Notebook: substitutions in a nanobody against an Mrr-like N-terminal domain

The target is the restriction system protein Mrr-like N-terminal domain-containing protein from an Actinomycetes bacterium, and the binder is a nanobody. No structure or binding effect described here has been measured; all of them are computed predictions. Residues are numbered sequentially along each chain.

Target sequence: MATSSSDSNLPSFNVLQEALLLMFKTFPGQSFTNLEIEKFVVQELGISDDAQKIPREKSRTELQYRLAWARTKAKGAGLIVRDGTKSWKSSP

Starting nanobody: QVQLVESGGGLVQAGGSLRLSCAASGYISSIRMMGWYRQAPGKERELVAGIILKAGLILYADSVKGRFTISRDNAKNTVYLQMNSLKPEDTAVYYCAALIWGSGPEYYWGQGTQVTVSS

Predicted structure:
């Protein structure tokens, strides 16, 4: 059985964004760290171990980079707010 | 279809403890979260504690942090809520919940179990 390995094995930005927003829609008032958001998205979308390891920068993976951008966009749209240094919650 | 069977409610004095349990059956492979919500008279149903199953993320309402502990049986399909240091304001009907994602969250509910905390 052939396995594919490629940077393109990550879900699209829109799919990542939808999973992130589902988390905050489902649990209003709950605060989630960057790592908790990553765990949720990985598990809900079935992101493979190989895709999770795709590098982007020294200490950051491609997934982490895209999720940071997804959080920034969700904040800009007024859907989430910061709740501390590395945590987020749904906007009131 | 998911069925939820709750047990463990009752009457207890302030400062006391109760342990709730909830067993899920049916299409349990699709369950994304299990937990407990509560509803006091005249109030909306609110999340008390939950486990997002695959990610292993545990959620608590601020009002119960440090007093309540949610846990899951290793055999699975059963969640427990250990409620310590109970207060009269914890008085409510407690509902087990199982959550499935559709186009948004879809909930299955148990029948509810009354918890009454007397002063």
């Amino acid at each position: 059985m052939a396995t594919s390995s490629s940077d393109s094995n990550l879900p699209s930005f829109n799919v990542l964004q939808e999973a992130l927003l589902l988390m905050f829609k489902t649990f209003p008032g709950q605060s989630f760290t960057n790592l908790e958001i990553e765990k949720f998205v990985v598990q809900e979308l079935g992101i493979s171990d190989d895709a999770q390891k795709i590098p982007r920068e020294k200490s950051r993976t491609e997934l982490q980079y895209r999720l940071a951008w997804a959080r920034t966009k969700a904040k800009g749209a007024g859907l989430i707010v910061r709740d501390g240094t590395k945590s987020w919650k749904s906007s009131p | 279809q998911v069925q939820l069977v709750e047990s463990g409610g009752g009457l207890v004095q302030a400062g006391g403890s109760l342990r709730l349990s909830c067993a899920a059956s049916g299409y349990i492979s699709s369950i994304r979260m299990m937990g407990w919500y509560r509803q006091a008279p005249g109030k909306e149903r609110e999340l008390v504690a939950g486990i997002i199953l695959k990610a292993g993320l545990i959620l608590y309402a601020d009002s119960v942090k440090g007093r309540f502990t949610i846990s899951r049986d290793n055999a699975k399909n059963t969640v427990y809520l250990q409620m310590n240091s109970l207060k009269p304001e914890d008085t409510a009907v407690y509902y087990c919940a199982a959550l499935i994602w559709g186009s948004g969250p879809e909930y299955y509910w148990g029948q509810g179990t009354q918890v009454t905390v007397s002063s």

The starting design sits on a surface built from two stretches of target helix and the loop between them. On the first helix lie target residues Leu22, Met23, Lys25 and Thr26; the loop offers Phe27, Gln30 and Phe32; the second helix offers Glu36, Lys39, Phe40, Gln43 and Glu44. From the binder's CDR1, Arg32 forms a salt bridge with target Glu44, and Met33 rests against target Phe27. In CDR2, Ile52 touches target Phe27 and Phe40, Ala55 touches Lys39, Leu57 lies against Glu36, and Leu59 meets Phe27, Gln30 and Phe32. In CDR3, Trp101 covers target Leu22, Thr26, Phe40 and Glu44 and hydrogen-bonds to Glu44. Two framework residues, Leu47 and Tyr60, both reach target Gln30, Tyr60 through its backbone. This design is the first parent.

The first step puts proline in place of Gly104, in CDR3. It is predicted to diminish binding, so the parent is kept. Neither the glycine nor the proline has a steady contact with the target, but binder Leu47 loses its contact with target Gln30. Proline is much more rigid than glycine, so the substitution may disturb the loop's shape.

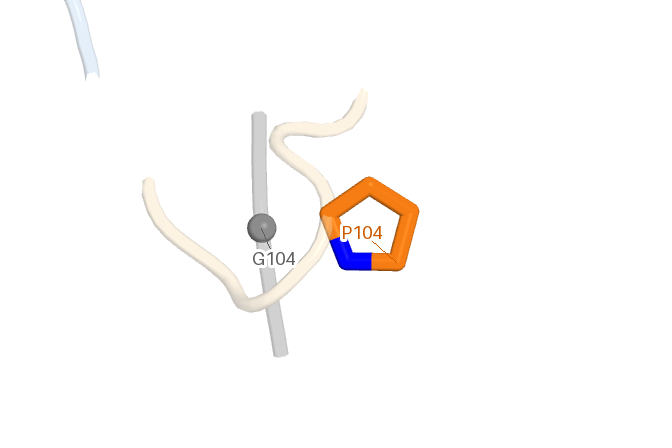
Close-up of proline in place of Gly104, the old binder laid onto the new pose, with the old side chain in gray and the new one in orange; no target residue, which would be blue, is close enough to be drawn. Throughout, dashed lines are the polar contacts of just the one model drawn; the text goes by what most predictions agree on, which may be fewer bonds.

The next step makes two CDR3 substitutions: valine in place of Leu99 and phenylalanine in place of Tyr107. Together they are predicted to boost binding, and the double variant becomes the parent. The old side chains only graze target Thr26, while both new ones rest firmly against it. Binder Ala55 also gains target Gln43, and Pro105 gains Lys25, although Leu47 and Tyr60 lose their contacts with Gln30. Removing tyrosine's hydroxyl makes position 107 less polar, which may help, but the two substitutions are not separated.

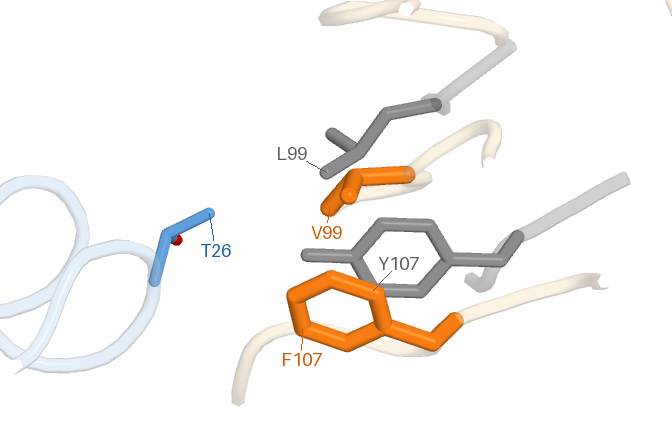
Close-up of valine in place of Leu99 and phenylalanine in place of Tyr107, with target Thr26.

Now arginine goes in place of Val99 and leucine in place of Pro105. The predicted effect is strongly negative, and the parent stands. Arg99 gives up Thr26 for a salt bridge with target Glu44, and Leu105 keeps Lys25 and Thr26 while adding Leu22. Elsewhere, Leu59 loses Gln30 and Trp101 loses Leu22. Binder Arg32 already pairs with Glu44, so a second positive charge there may add little.

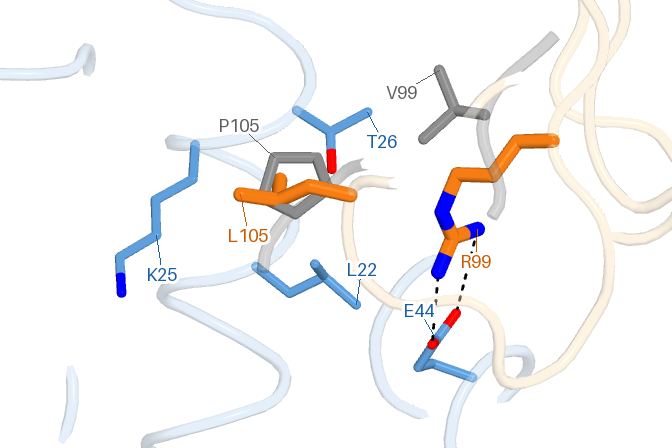
Close-up of leucine in place of Pro105 and arginine in place of Val99, with target Leu22, Lys25, Thr26 and Glu44.

The following step combines isoleucine in place of Met33, in CDR1, with serine in place of Leu59, in CDR2. Predicted binding falls by a large margin, and the parent is unchanged. Ile33 holds target Phe27 and adds Thr26. Ser59 hydrogen-bonds to Gln30 but no longer covers Phe27 or Phe32. Serine is small and polar, so it probably suits these aromatic neighbors less well than leucine, though the pair is tested only together.

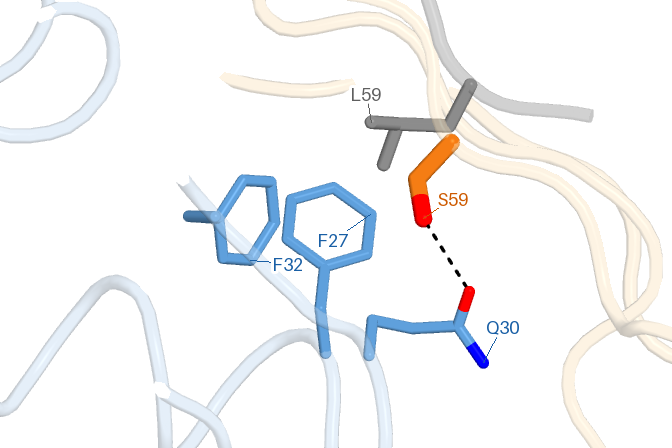
Close-up of serine in place of Leu59, with target Phe27, Gln30 and Phe32.

Two neighbors in CDR2 change next: aspartate in place of Lys54 and glutamine in place of Ala55. This pair is predicted to diminish binding greatly, and the parent remains. In the parent, the Lys54 side chain hydrogen-bonds to the backbone of target Gln43 and lies along Gln43 and Glu44, while Ala55 touches Lys39 and Gln43 and hydrogen-bonds to Lys39 through its own backbone. The variant's placement is too uncertain for its contacts to be read. Aspartate would bring negative charge toward target Glu44, a plausible part of the problem.

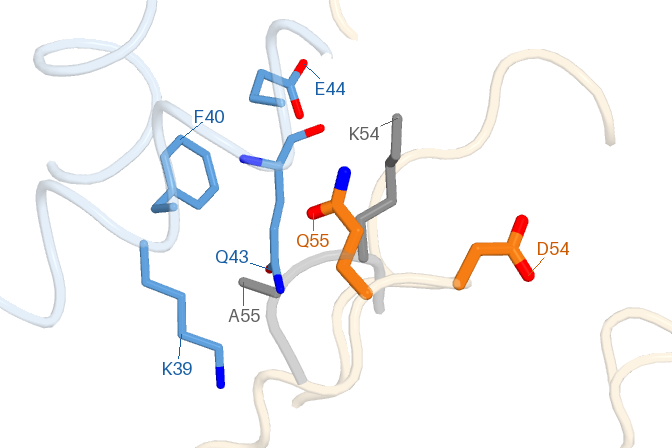
Close-up of glutamine in place of Ala55 and aspartate in place of Lys54, with target Lys39, Phe40, Gln43 and Glu44.

Arginine in place of Lys54 is tried alone. The predicted effect is positive, and this variant becomes the parent. Arg54 still lies along target Gln43 and Glu44, but its side chain now hydrogen-bonds to the backbone of Glu44 rather than that of Gln43. The substitution keeps the positive charge beside an acidic residue on a larger side chain, which may explain the gain.

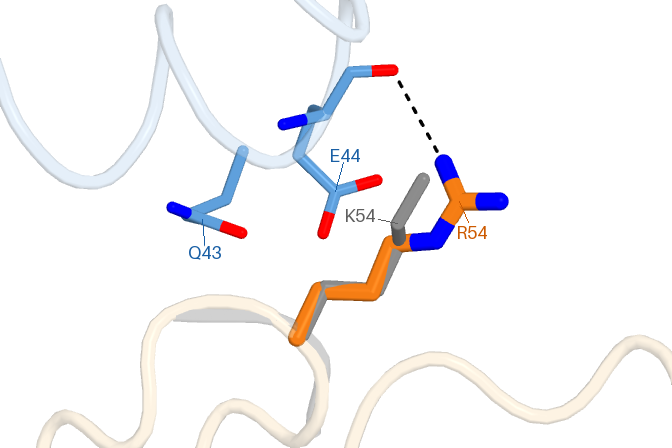
Close-up of arginine in place of Lys54, with target Gln43 and Glu44.

Serine in place of Ala55 and tyrosine in place of Trp101 come together in the next step. They are predicted to diminish binding, so the parent is retained. Ser55 reproduces every contact of the alanine. Tyr101 still touches target Leu22, Phe40 and Glu44, but it exchanges its packing against Thr26 for a hydrogen bond to that residue and loses the hydrogen bond to Glu44. The contacts do not settle which substitution is responsible.

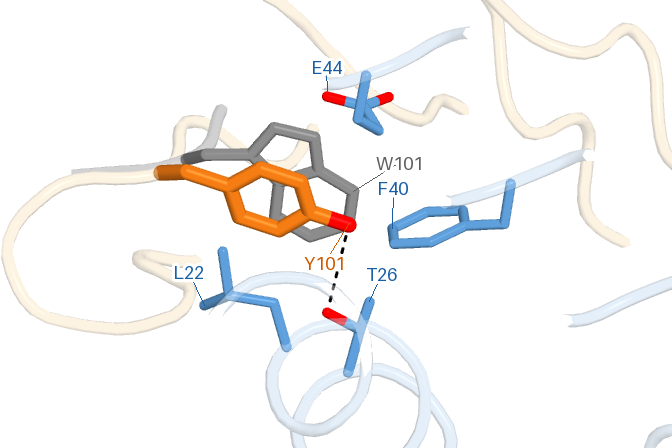
Close-up of tyrosine in place of Trp101, with target Leu22, Thr26, Phe40 and Glu44.

Phenylalanine in place of Trp101 is then tested by itself. No clear change in binding is predicted, and the parent is kept. Phe101 touches the same four target residues as the tryptophan, without the hydrogen bond to Glu44. That bond therefore seems to matter little in the prediction, provided a nonpolar aromatic ring covers the site.

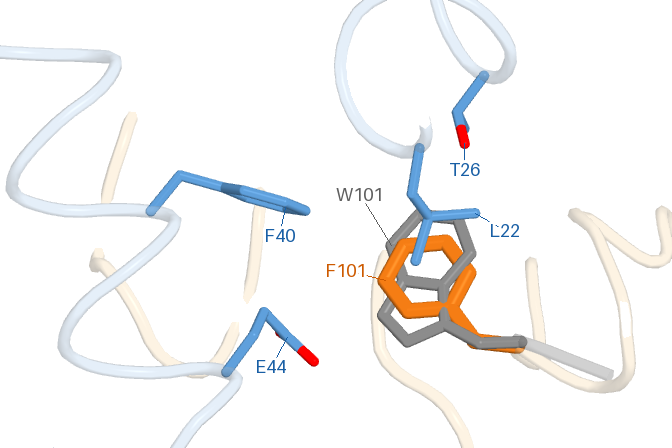
Close-up of phenylalanine in place of Trp101, with target Leu22, Thr26, Phe40 and Glu44.

Glutamate in place of Ala55 is paired with methionine in place of Gly104. The predicted effect is strongly negative, and the parent stands. In the parent, Ala55 fits against target Lys39 and Gln43, and Gly104 comes only lightly near Leu22. The new arrangement is not predicted reliably enough to compare. Both incoming side chains are much larger than those they replace, so crowding is a reasonable suspicion.

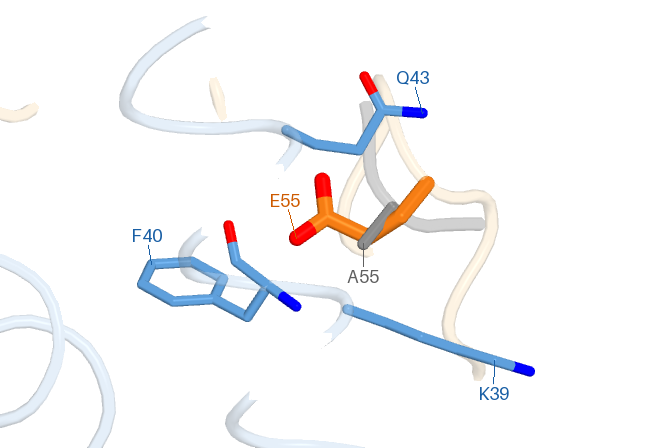
Close-up of glutamate in place of Ala55, with target Lys39, Phe40 and Gln43.

Phenylalanine in place of Ile52, in CDR2, is predicted to leave binding essentially unchanged. The parent carries on. Phe52 keeps target Phe27 and Phe40 and adds Met23 and Phe32. Met33 gains Thr26, Leu47 gains Phe27, and Ala55 gains Phe40 but loses its packing against Lys39. A larger nonpolar ring appears to be tolerated here, though its extra contacts bring no clear predicted benefit.

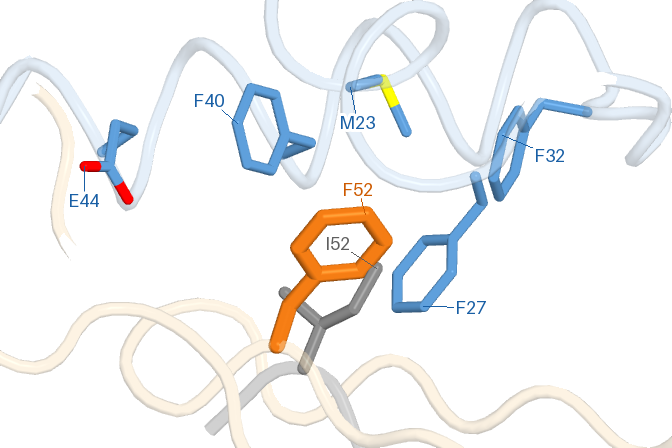
Close-up of phenylalanine in place of Ile52, with target Met23, Phe27, Phe32, Phe40 and Glu44.

Two tyrosines enter next, one in place of Leu59 and one in place of Phe107. Together they are predicted to diminish binding by a large amount, and the parent is unchanged. Leu59 covers target Phe27, Gln30 and Phe32 in the parent, and Phe107 rests on Thr26; the variant has no dependable pose to set against this. Each substitution adds a polar hydroxyl at a nonpolar position, which may count against it.

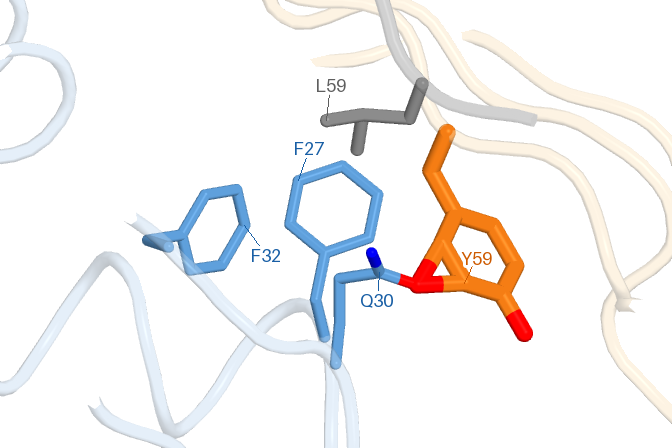
Close-up of tyrosine in place of Leu59, with target Phe27, Gln30 and Phe32.

Glutamine in place of Leu57, in CDR2, is a single substitution, and predicted binding drops sharply. The parent is retained. Leu57 rests against target Glu36, whereas Gln57 makes only faint contact with Met23, Glu36, Lys39 and Phe40. Arg54 also loses its packing against Gln43, and Ala55 its packing against Lys39. Glutamine's polarity probably suits this spot poorly.

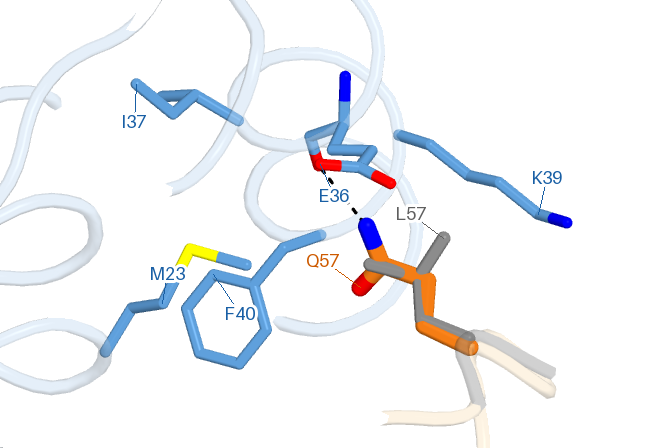
Close-up of glutamine in place of Leu57, with target Met23, Glu36, Ile37, Lys39 and Phe40.

Methionine now goes in place of both Leu57 and Trp101. The predicted effect is negative and large, so the parent remains. Met57 holds target Glu36 and adds Phe32 and Phe40, but Met101 keeps only Leu22. Arg54 loses its packing against Gln43, and Ala55 loses Lys39 altogether. The missing aromatic ring at position 101 is a likely contributor, though the pair is not separated.

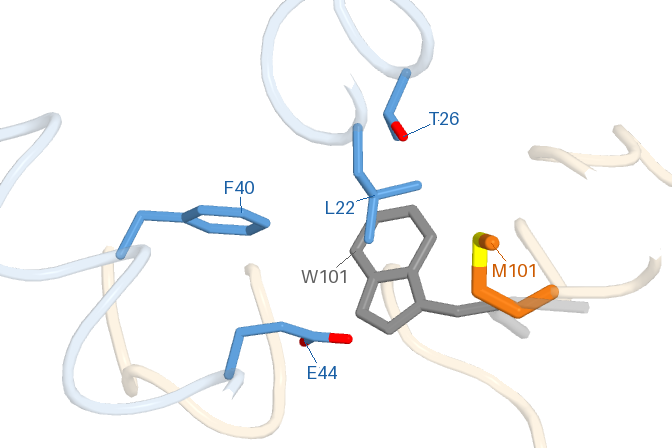
Close-up of methionine in place of Trp101, with target Leu22, Thr26, Phe40 and Glu44.

Tyrosine in place of Trp101 returns, this time with leucine in place of Pro105. Binding is predicted to be much weaker, and the parent stands. The parent's Trp101 spans target Leu22, Thr26, Phe40 and Glu44, and its Pro105 touches Lys25 and Thr26. The variant's pose is too doubtful to show what replaces these contacts, so the cause stays open.

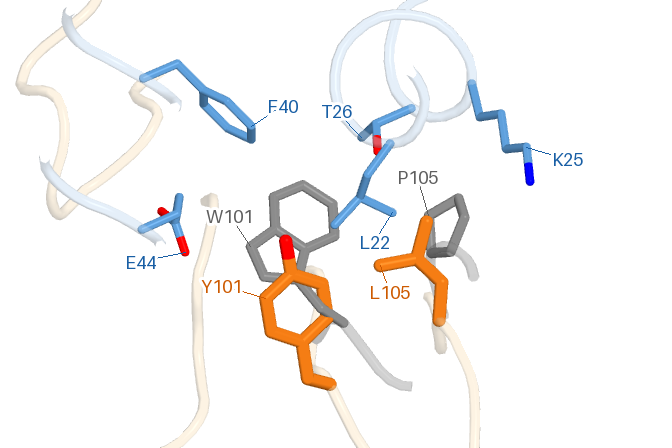
Close-up of tyrosine in place of Trp101 and leucine in place of Pro105, the variant laid onto the earlier design's pose, with target Leu22, Lys25, Thr26, Phe40 and Glu44.

Valine in place of Arg54 and valine in place of Leu59 form the next pair. They are predicted to diminish binding strongly, and the parent is kept. Val54 touches only target Gln43, losing Glu44 entirely; Val59 keeps Gln30 and Phe32 but loses Phe27. Leu47 picks up Phe27, while Ala55 loses its packing against Lys39. Both valines are shorter than the residues they replace, and one also removes a positive charge near Glu44.

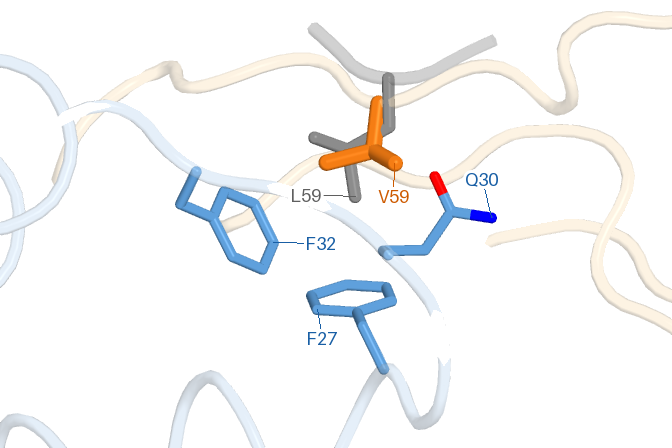
Close-up of valine in place of Leu59, with target Phe27, Gln30 and Phe32.

Leucine in place of Ile52 is predicted to diminish binding, and the parent does not change. Leu52 touches the same target residues as the isoleucine, Phe27 and Phe40, but Ala55 loses its packing against Lys39. Phenylalanine at position 52 brings that same loss without a clear penalty, so the contacts explain this result only partly.

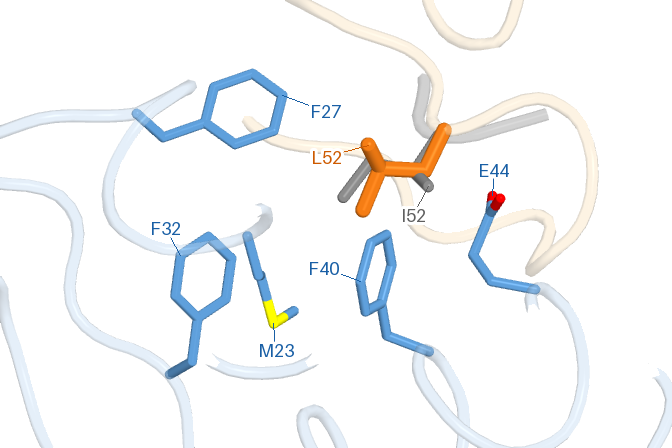
Close-up of leucine in place of Ile52, with target Met23, Phe27, Phe32, Phe40 and Glu44.

Tryptophan in place of Phe107 yields no clear predicted difference, and the parent stays. Trp107 rests on target Thr26 just as the phenylalanine does. Either nonpolar aromatic ring seems to serve at this position.

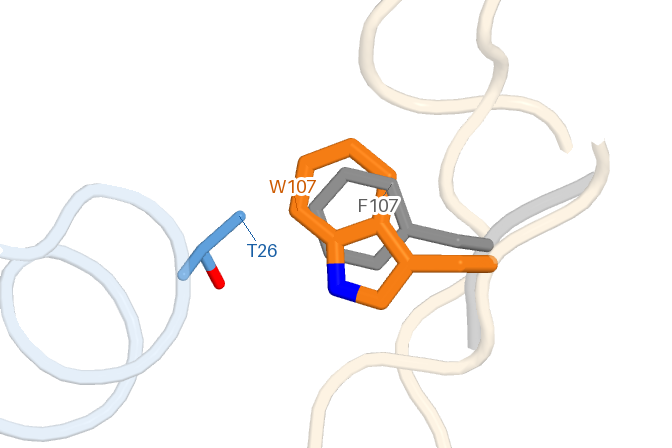
Close-up of tryptophan in place of Phe107, with target Thr26.

The best design overall is therefore the parent that carries Arg54, Val99 and Phe107. Its predicted binding is far better than that of the starting nanobody, and its interface is modelled with confidence.

Final nanobody: QVQLVESGGGLVQAGGSLRLSCAASGYISSIRMMGWYRQAPGKERELVAGIILRAGLILYADSVKGRFTISRDNAKNTVYLQMNSLKPEDTAVYYCAAVIWGSGPEFYWGQGTQVTVSS

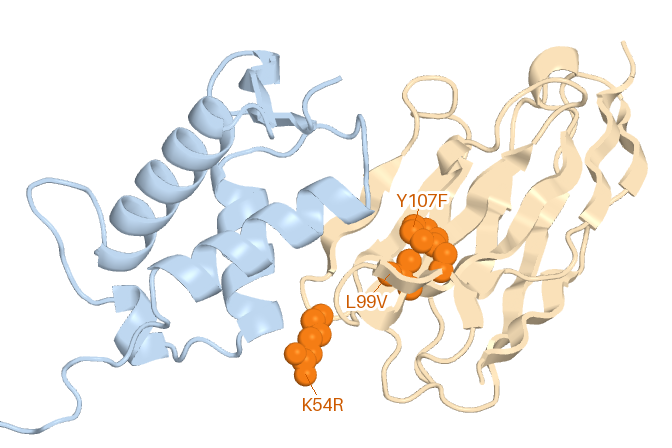
The whole final complex, with the target in pale blue, the binder in pale orange, and the side chains that differ from the start as orange spheres.

For this target, the predictions favor a nonpolar center with a positive edge. Binder position 101 should carry a nonpolar aromatic ring over target Leu22, Thr26, Phe40 and Glu44: tryptophan and phenylalanine serve equally, while tyrosine and methionine appear only in weaker pairs. Position 52 suits isoleucine or phenylalanine better than leucine. Leucine is favored at position 57, where glutamine alone is costly, and at position 59 against Phe27, Gln30 and Phe32, where serine, tyrosine and valine all fare badly, though always alongside another substitution. Beside Glu44, position 54 wants a long, positively charged side chain, arginine above lysine. Arg32 also pairs with Glu44 but is never varied. Position 55 favors small alanine near Lys39 and Gln43; bulkier replacements do poorly, again only in pairs. Against Thr26, valine at position 99 and phenylalanine or tryptophan at position 107 look suitable. It seems wise to leave Gly104 and Pro105 alone, with the caveat that leucine at position 105 is never tested by itself.